User: The target is a nuclear transport factor 2 family protein from Dyadobacter.

Target sequence: MEQDEKMIEELLNAYSTALNNSDSAAIAALYVQDGCFMPDGLPTIKGADEILASAGKFFERQTVQAGYSILNVVVDQNFGIVDCVATFAIKNFAGHTTSKKTRDLFVLKRQAGSWKIARYIFNTF

Starting antibody Fv, numbered sequentially along each chain: VH: QVQLQQSGPELVRPGASVKISCKASGYTFTGFLMNWVKQRPGQGLEWIGWIFTYAGFTKYNEKFKGKATLTVDKSSSTAFMQLSSLTSEDSAVYFCATIYNGLFLYWGQGTTVTVSS VL: DIVMTQAAFSNPVTLGTSASISCRSSKSLPKKYRGQLLYWYLQRPGQSPQLLIYRLSNRASGVPDRFSGSGSGTDFALRISRVEAEDVGVYYCGQHYESSYTFGTGTKLELK

This is the structural model for those sequences.
């Protein structure tokens, strides 16, 4: 339980690091193969391969600085749930910056002794 | 400031295994893909695979499945590559390299592996 | 499976003249916003590879403007204007596809 919570914190740190490095391969590697990404106001992106492509397109045009503040972690055997608040500063090619504050939910699945993202959804608030 | 320091040269016999290391410094080790690249004289660069330093998730070039095994030790900020069932075709310089800002920006100095017949 | 092909040697060049190094892919590379996912690296004698050009035509930080990349479809080129002694080495093209990487066979640039 405490080991799992530490690993889940490391997962979110790895995810924000991958975002902040514009590393689409690292982002996609953190999802299970059939994982889903559900960005605010946009269609669900289904599958790690599609998430890889979507992140690649995003980073061709813009960068992000993301930070997560974990509010709660629940672990039940091979599943985990993380409630958090995130900040995103998104800078496009023209230098325009948009800032967002979101509430975020991660549903995690244990795979081969490590945690991966099964579902990630967020919305602005 | 980012530095990838690889282990020293290896002289090994055919059929043996070898494990080489790549120690990272100057950045937060977890959250990056550590790539490995093979270079034989006259053969250019071949991508072997990457390991995600968070949890040991890997992707391999098909040519190297069963030949190379990638691992990490987060506590020492070190990535490893083991080469098994060595032959003369495995004699090469092996590089580790990391993605930074979406680019192959930082490379280790290389580790020469020599398989003596 | 994408194969990247380069000639093993460029024509030897005189200092201060221009050189061009070609790279051909076995399949058309996917076009992305701001260029194709094609990369150029220089490996100087005894050194590790160094990134020169990313996404077809963008120079990496600290790379002189005498280096430029171009191409489309299956044919790509790295041009070096005003070749200097430090430009001697092997030039590799590379591409990224589905989180995998493929390098070209390398082209050695030599001075006359």

Advisor: All structures and outcomes here come from a prediction model, so real binding may differ.

User: What comes of H:Gly102 to Ser with L:Arg34 to Tyr? Writing target residues without a prefix, the glycine makes a backbone hydrogen bond with Asn21, and the arginine grazes Glu60.

Advisor: The mutant ranks lower than the starting design, which remains the baseline. The model cannot place it reliably. Glycine may help CDR-H3 approach Asn21, but either substitution could be responsible.

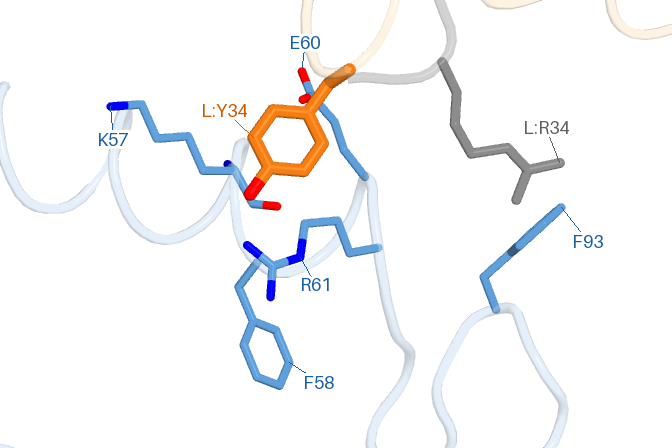
L:Arg34 to Tyr overlaid on the baseline pose near target Glu60, Arg61 and Phe93, with the old side chain gray, the new one orange and target residues blue. Throughout, dashed lines are the polar contacts of just the one model drawn; the text counts only contacts that most of the models share.

User: How about L:Gln36 to Arg and L:His96 to Arg? Neither original residue touches the target steadily.

Advisor: Predicted binding is stronger, and this becomes the baseline. Neither new arginine makes a steady contact, but L:Arg34 now rests against Glu60 and hydrogen bonds to its backbone. The benefit may be indirect, through a shift in CDR-L1.

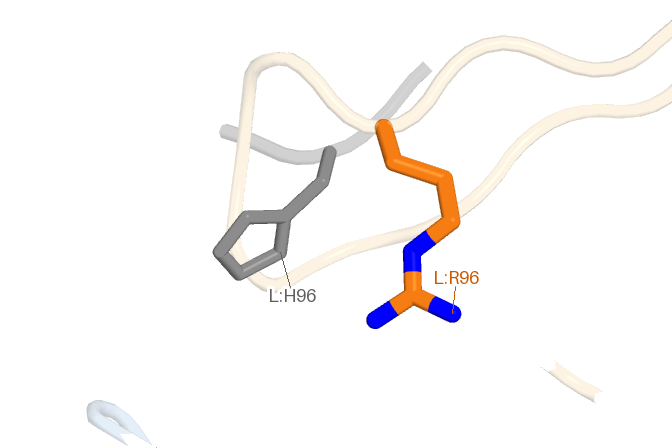
L:His96 to Arg, with no target residue close enough to draw.

User: Next come H:Ala55 to Gly, H:Tyr100 to Leu, L:Tyr33 to Gly and L:Glu98 to Asp. H:Ala55 skims Ser114 and H:Tyr100 skims Asn21. L:Tyr33 packs against Glu60, Arg61 and Phe93, while L:Glu98 has no lasting contact.

Advisor: This ranks higher, so all four are kept. The heavy-chain contacts stay marginal, and L:Asp98 brushes Leu52. L:Gly33 hydrogen bonds to Glu60 through its backbone, while L:Arg34 loses its grip there. Removing the ring may let the loop settle differently, though no substitution can be credited alone.

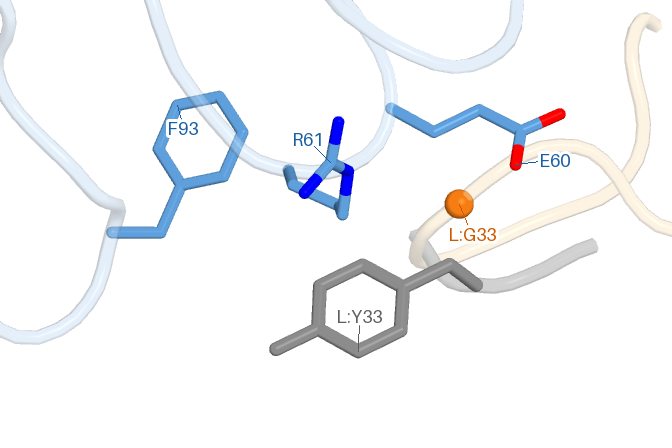
L:Tyr33 to Gly beside target Glu60, Arg61 and Phe93.

User: What about H:Gly31 to Ala, H:Tyr54 to Trp, L:Lys31 to Arg and L:Ser99 to Thr? H:Gly31 lightly touches Ala14, Thr17, Ala18 and Ala26. H:Tyr54 packs against Glu10, Leu11, Ala14 and Leu30 and hydrogen bonds to the Trp115 backbone. L:Lys31 has no steady partner, and L:Ser99 rests on Ala25.

Advisor: Predicted binding is far weaker, with no dependable pose. H:Trp54 is a plausible cause, since it is bulkier than tyrosine and lacks the hydroxyl that probably reaches Trp115.

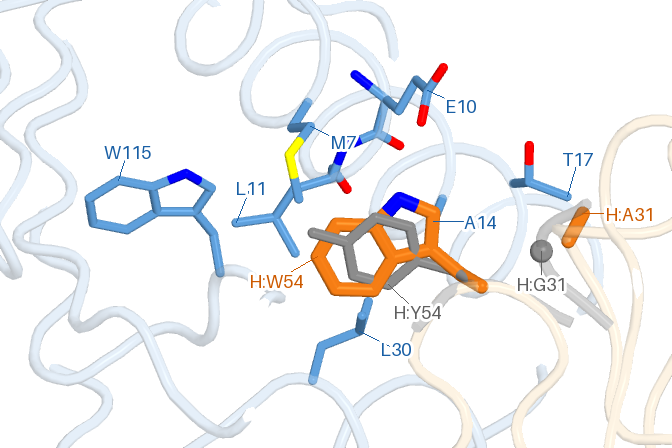
H:Tyr54 to Trp and H:Gly31 to Ala overlaid on the baseline pose near target Glu10, Ala14, Thr17 and Trp115.

User: Suppose H:Tyr54 to Asp comes with H:Ile99 to Ser, L:Asp98 to Gly and L:Ser99 to Arg. Besides the tyrosine's contacts, these involve H:Ile99's backbone hydrogen bond to Asn21 and the light-chain contacts with Leu52 and Ala25.

Advisor: The mutant ranks much lower, and its placement is uncertain. Aspartate would bring negative charge beside Glu10 and leave the leucines poorly covered, though the other substitutions may contribute.

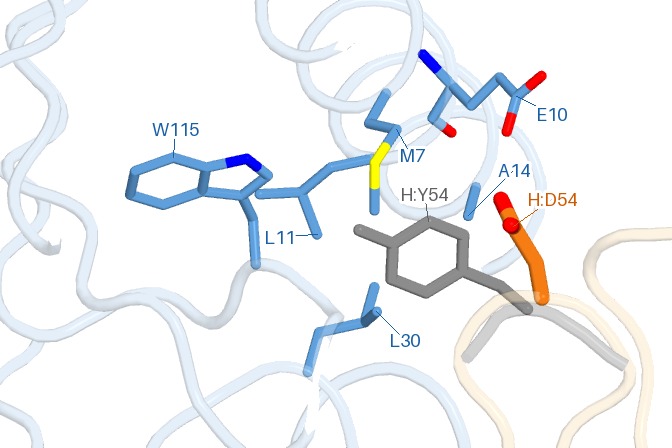
H:Tyr54 to Asp overlaid on the baseline pose near target Glu10, Leu11, Leu30 and Trp115.

User: And H:Gly31 to His, H:Phe52 to Ile, L:Lys32 to Asn and L:Arg34 to Trp? The glycine sits by Ala14 and Thr17, the phenylalanine covers Ala26, Ala29 and Leu30, and both light-chain residues graze Glu60.

Advisor: Predicted binding is much weaker, and no clear pose emerges. Among several possible causes, branched isoleucine may cover that hydrophobic surface less well than a flat ring.

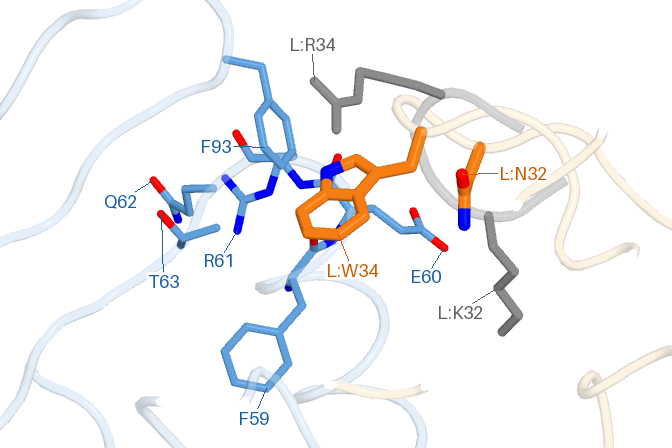
L:Arg34 to Trp and L:Lys32 to Asn overlaid on the baseline pose near target Glu60, Arg61 and Phe93.

User: What does H:Tyr54 to Asn do alongside L:Arg34 to Pro? The tyrosine spans Glu10, Leu11, Ala14, Leu30 and Trp115, while the arginine just reaches Glu60.

Advisor: It ranks far lower, without a trustworthy pose. Asparagine can hydrogen bond but probably lacks the ring's reach and packing surface. Proline could also distort CDR-L1.

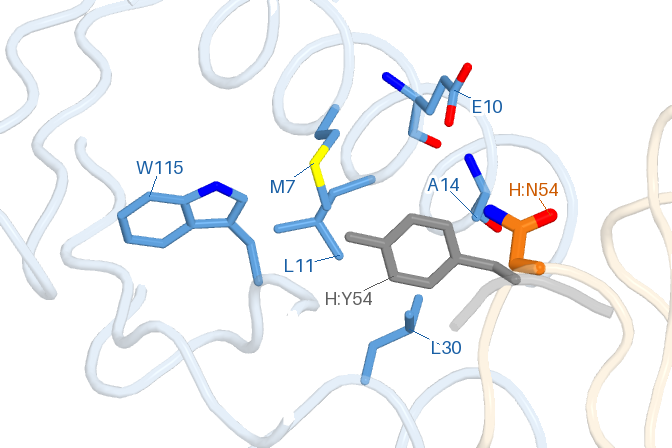
H:Tyr54 to Asn overlaid on the baseline pose near target Leu11, Ala14, Leu30 and Trp115.

User: Consider L:Lys32 to His and L:Ser99 to Tyr. The lysine brushes Glu60, and the serine lies against Ala25.

Advisor: Predicted binding is weaker. L:His32 skims Ala53 and Glu60, and L:Tyr99 packs against Ala25, Ala28 and Leu52. However, a salt bridge that L:Arg96 makes with Asp23 in the current baseline disappears. That loss may outweigh the extra packing.

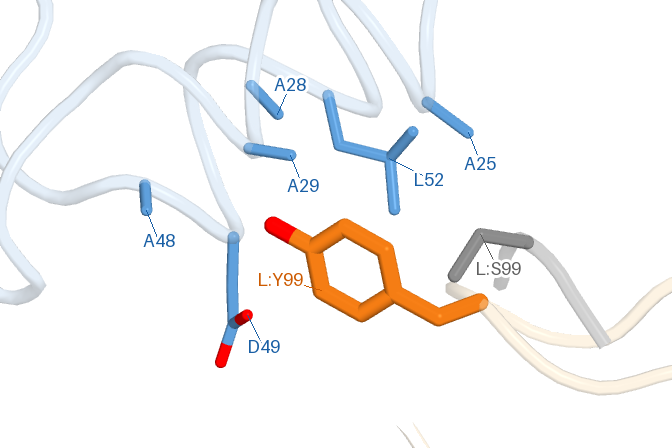
L:Ser99 to Tyr beside target Ala25, Ala28 and Leu52.

User: How do H:Tyr54 to Ser and H:Ile99 to Val fare? The tyrosine packs around Leu11 and Leu30 and bonds to Trp115, and the isoleucine's backbone bonds to Asn21.

Advisor: The pair ranks much lower and cannot be positioned with confidence. Valine is a conservative change, so suspicion falls on serine, whose hydroxyl sits on a much shorter side chain. Tyrosine's combination of ring and distant hydroxyl would account for all the position 54 results, although each involves other substitutions.

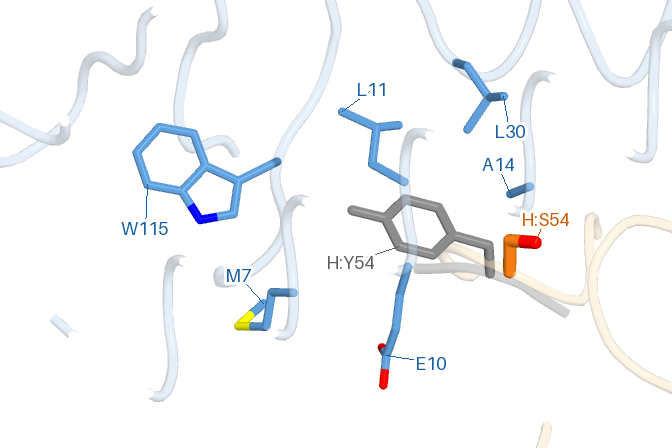
H:Tyr54 to Ser overlaid on the baseline pose near target Glu10, Leu11, Leu30 and Trp115.

User: What happens with L:Arg34 to Glu and L:Leu37 to Arg? The arginine only grazes Glu60, and the leucine has no consistent contact.

Advisor: Predicted binding is stronger, making this the baseline. L:Glu34 packs against Leu52, and L:Arg37 hydrogen bonds to the Gly56 backbone. Arginine's length and hydrogen bond donors suit a backbone carbonyl, which may explain part of the gain.

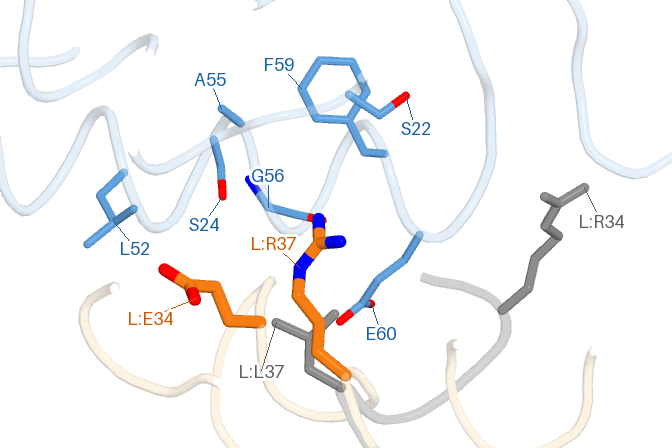
L:Arg34 to Glu and L:Leu37 to Arg, with the previous binder overlaid on the new pose, near target Leu52, Gly56 and Glu60.

User: Now take H:Gly31 to Ile, L:Arg55 to Val and L:Ser99 to Lys. The glycine lies near Ala14 and Thr17, the arginine brushes Ser22 and Phe59, and the serine meets Ala25.

Advisor: This mutant ranks far lower, with its pose unresolved. Branched, nonpolar isoleucine might fit poorly against the helix at Thr17, or lysine might disturb CDR-L3. The effects cannot be separated.

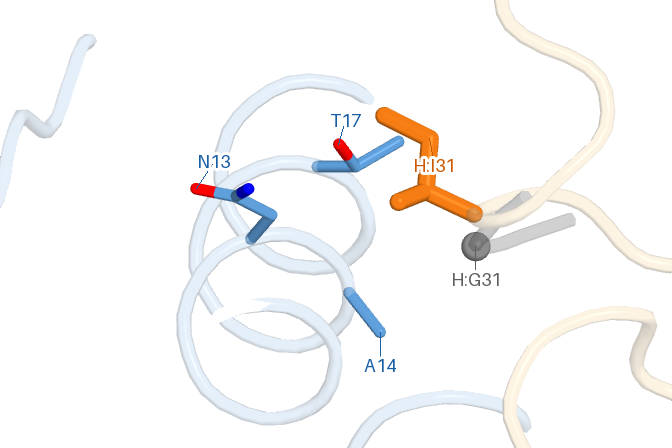
H:Gly31 to Ile overlaid on the baseline pose near target Asn13, Ala14 and Thr17.

User: What of H:Phe57 to Leu, H:Gly102 to Asp and L:Arg96 to Thr? The phenylalanine lies against Ser114 and Lys116, the glycine's backbone bonds to Asn21, and the arginine pairs with Asp23.

Advisor: Predicted binding is far weaker, and the model finds no convincing arrangement. Each could hurt: leucine offers less surface, aspartate may crowd the loop at Asn21, and threonine cannot form the salt bridge.

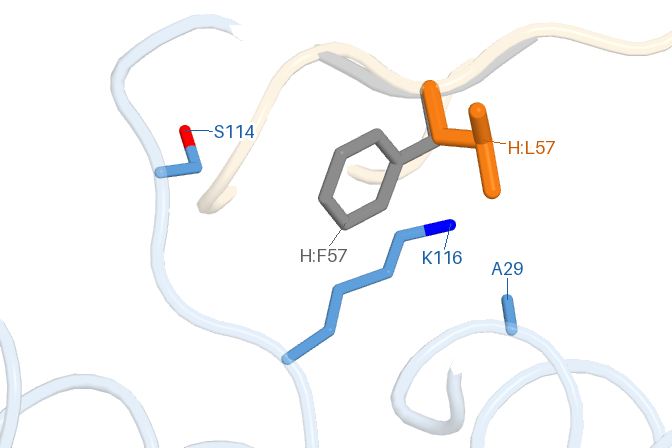
H:Phe57 to Leu overlaid on the baseline pose near target Ala29, Ser114 and Lys116.

User: And H:Gly55 to Pro with H:Ile99 to Asp? The glycine skims Ser114, and the isoleucine bonds to Asn21 through its backbone.

Advisor: That ranks much lower, with no reliable placement. Proline may bend the turn next to H:Tyr54, and a charge at the base of CDR-H3 may unsettle that loop.

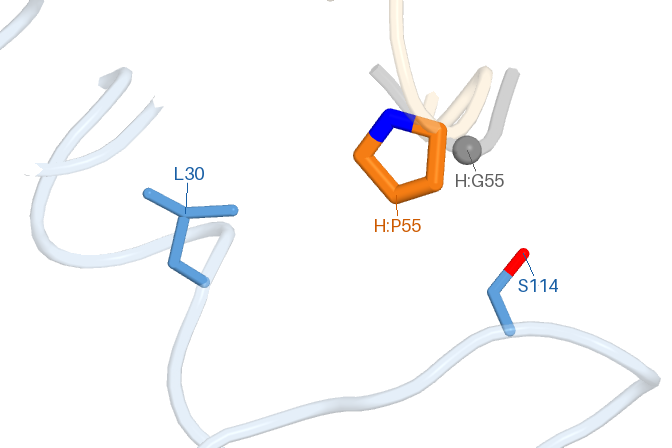
H:Gly55 to Pro overlaid on the baseline pose near target Leu30 and Ser114.

User: Where do H:Ile99 to Pro and L:Arg96 to Phe lead? These residues supply a backbone bond to Asn21 and the Asp23 salt bridge, respectively.

Advisor: To weaker predicted binding. H:Pro99 keeps the backbone bond. L:Phe96 gives up the salt bridge and packs against Ala25, which L:Ser99 no longer does. Hydrophobic contact here seems a poor exchange for the charge pair, though proline may also cost something.

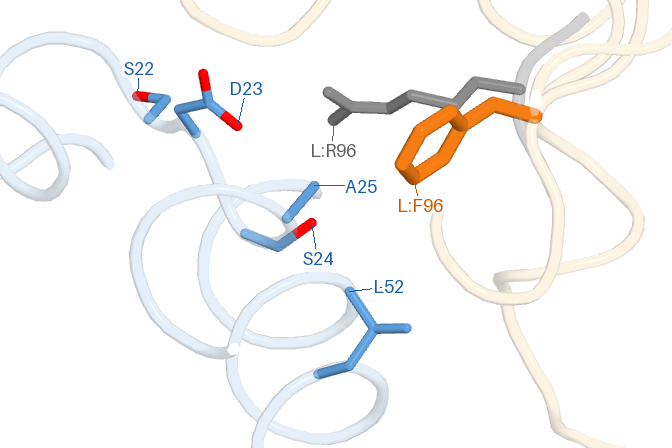
L:Arg96 to Phe beside target Asp23, Ala25 and Leu52.

User: How about H:Gly31 to Ala, H:Phe52 to Trp and H:Leu100 to Ser? The glycine lightly touches the Ala14 region, the phenylalanine covers Ala26, Ala29 and Leu30, and the leucine grazes Asn21.

Advisor: The mutant ranks far lower, and its pose is in doubt. Together with the isoleucine mutant, this hints that H:Phe52 has the shape that fits. Both mutants also change H:Gly31, however, so the inference is loose.

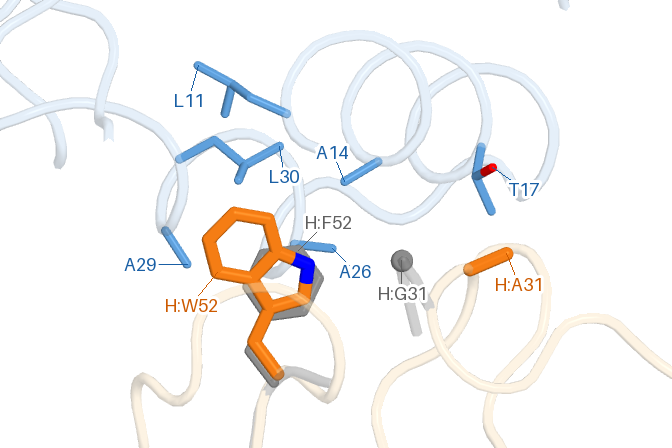
H:Phe52 to Trp and H:Gly31 to Ala overlaid on the baseline pose near target Ala14, Ala26, Ala29 and Leu30.

User: What follows from H:Gly31 to Asn, H:Thr53 to Pro and L:Lys32 to Glu? The glycine skims Ala14 and Thr17, the threonine has no steady contact, and the lysine brushes Glu60.

Advisor: Predicted binding is stronger, and all three enter the baseline. H:Asn31 packs against Ala14 and Thr17 and hydrogen bonds to Thr17, while L:Glu32 forms a salt bridge with Arg61. H:Pro53 stays off the target, and H:Phe52 takes over the Ala14 contact from H:Tyr54. The new polar pairings plausibly drive the gain. Position 31 evidently has room for a side chain, and an amide suits the threonine hydroxyl.

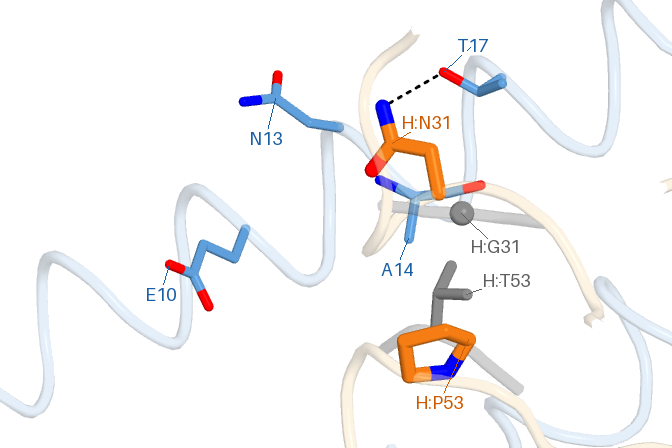
H:Gly31 to Asn and H:Thr53 to Pro near target Asn13, Ala14 and Thr17.

User: What about H:Leu33 to Met and H:Leu100 to Phe? The former packs against Ala25 and Ala26, and the latter grazes Asn21.

Advisor: It ranks lower, so the baseline stands. Both new residues touch the same partners as before, and the contacts do not explain the drop.

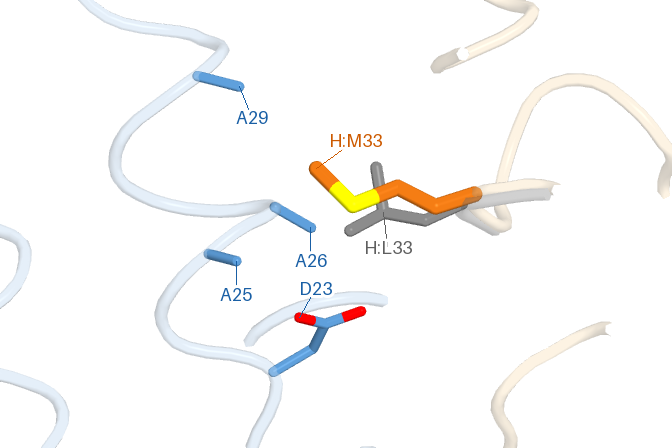
H:Leu33 to Met beside target Ala25, Ala26 and Ala29.

User: Which design is best overall, and what does this target want?

Advisor: The best is the mutant that adds H:Asn31, H:Pro53 and L:Glu32. It also carries H:Gly55, H:Leu100, L:Gly33, L:Glu34, L:Arg36, L:Arg37, L:Arg96 and L:Asp98. It ranks far higher than the start, with a confidently modelled interface.

Its sequence is: VH: QVQLQQSGPELVRPGASVKISCKASGYTFTNFLMNWVKQRPGQGLEWIGWIFPYGGFTKYNEKFKGKATLTVDKSSSTAFMQLSSLTSEDSAVYFCATILNGLFLYWGQGTTVTVSS VL: DIVMTQAAFSNPVTLGTSASISCRSSKSLPKEGEGRRLYWYLQRPGQSPQLLIYRLSNRASGVPDRFSGSGSGTDFALRISRVEAEDVGVYYCGQRYDSSYTFGTGTKLELK

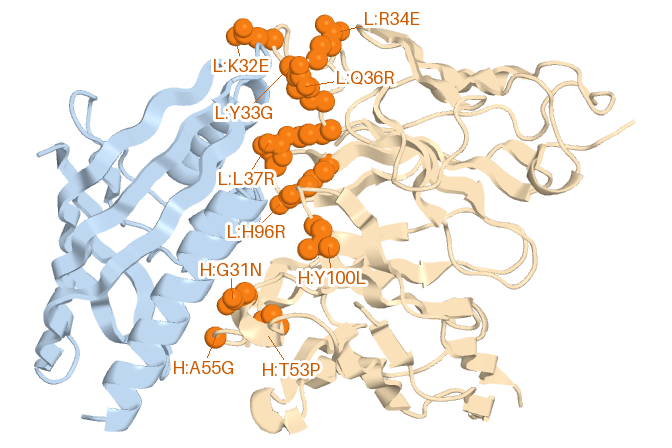
The final complex, with the target pale blue, the binder pale orange and side chains that differ from the start as orange spheres.

The predictions favor a hydrophobic heavy-chain core over the target's alanine-rich helices: H:Leu33 on Ala25 and Ala26, H:Trp50 on Ala29, and H:Phe52 across Ala14, Ala26, Ala29 and Leu30. H:Tyr54 adds packing and a hydrogen bond to the Trp115 backbone, with H:Phe57 against Ser114 and Lys116. Asn21 is held by H:Phe32 and the backbones of H:Ile99, H:Asn101 and H:Gly102.

Around that core, they favor matched polar partners: H:Asn31 with Thr17, H:Lys74 with Glu10, L:Arg96 with Asp23, and L:Glu32 with Arg61. L:Arg36 rests against Glu60, and the small L:Ser99 fits against Ala25 and Leu52.

They disfavor replacing H:Tyr54 or H:Phe52, adding a side chain at H:Gly102, enlarging L:Ser99, and trading the Asp23 salt bridge for packing. Because every mutant combines substitutions, these are trends rather than isolated effects.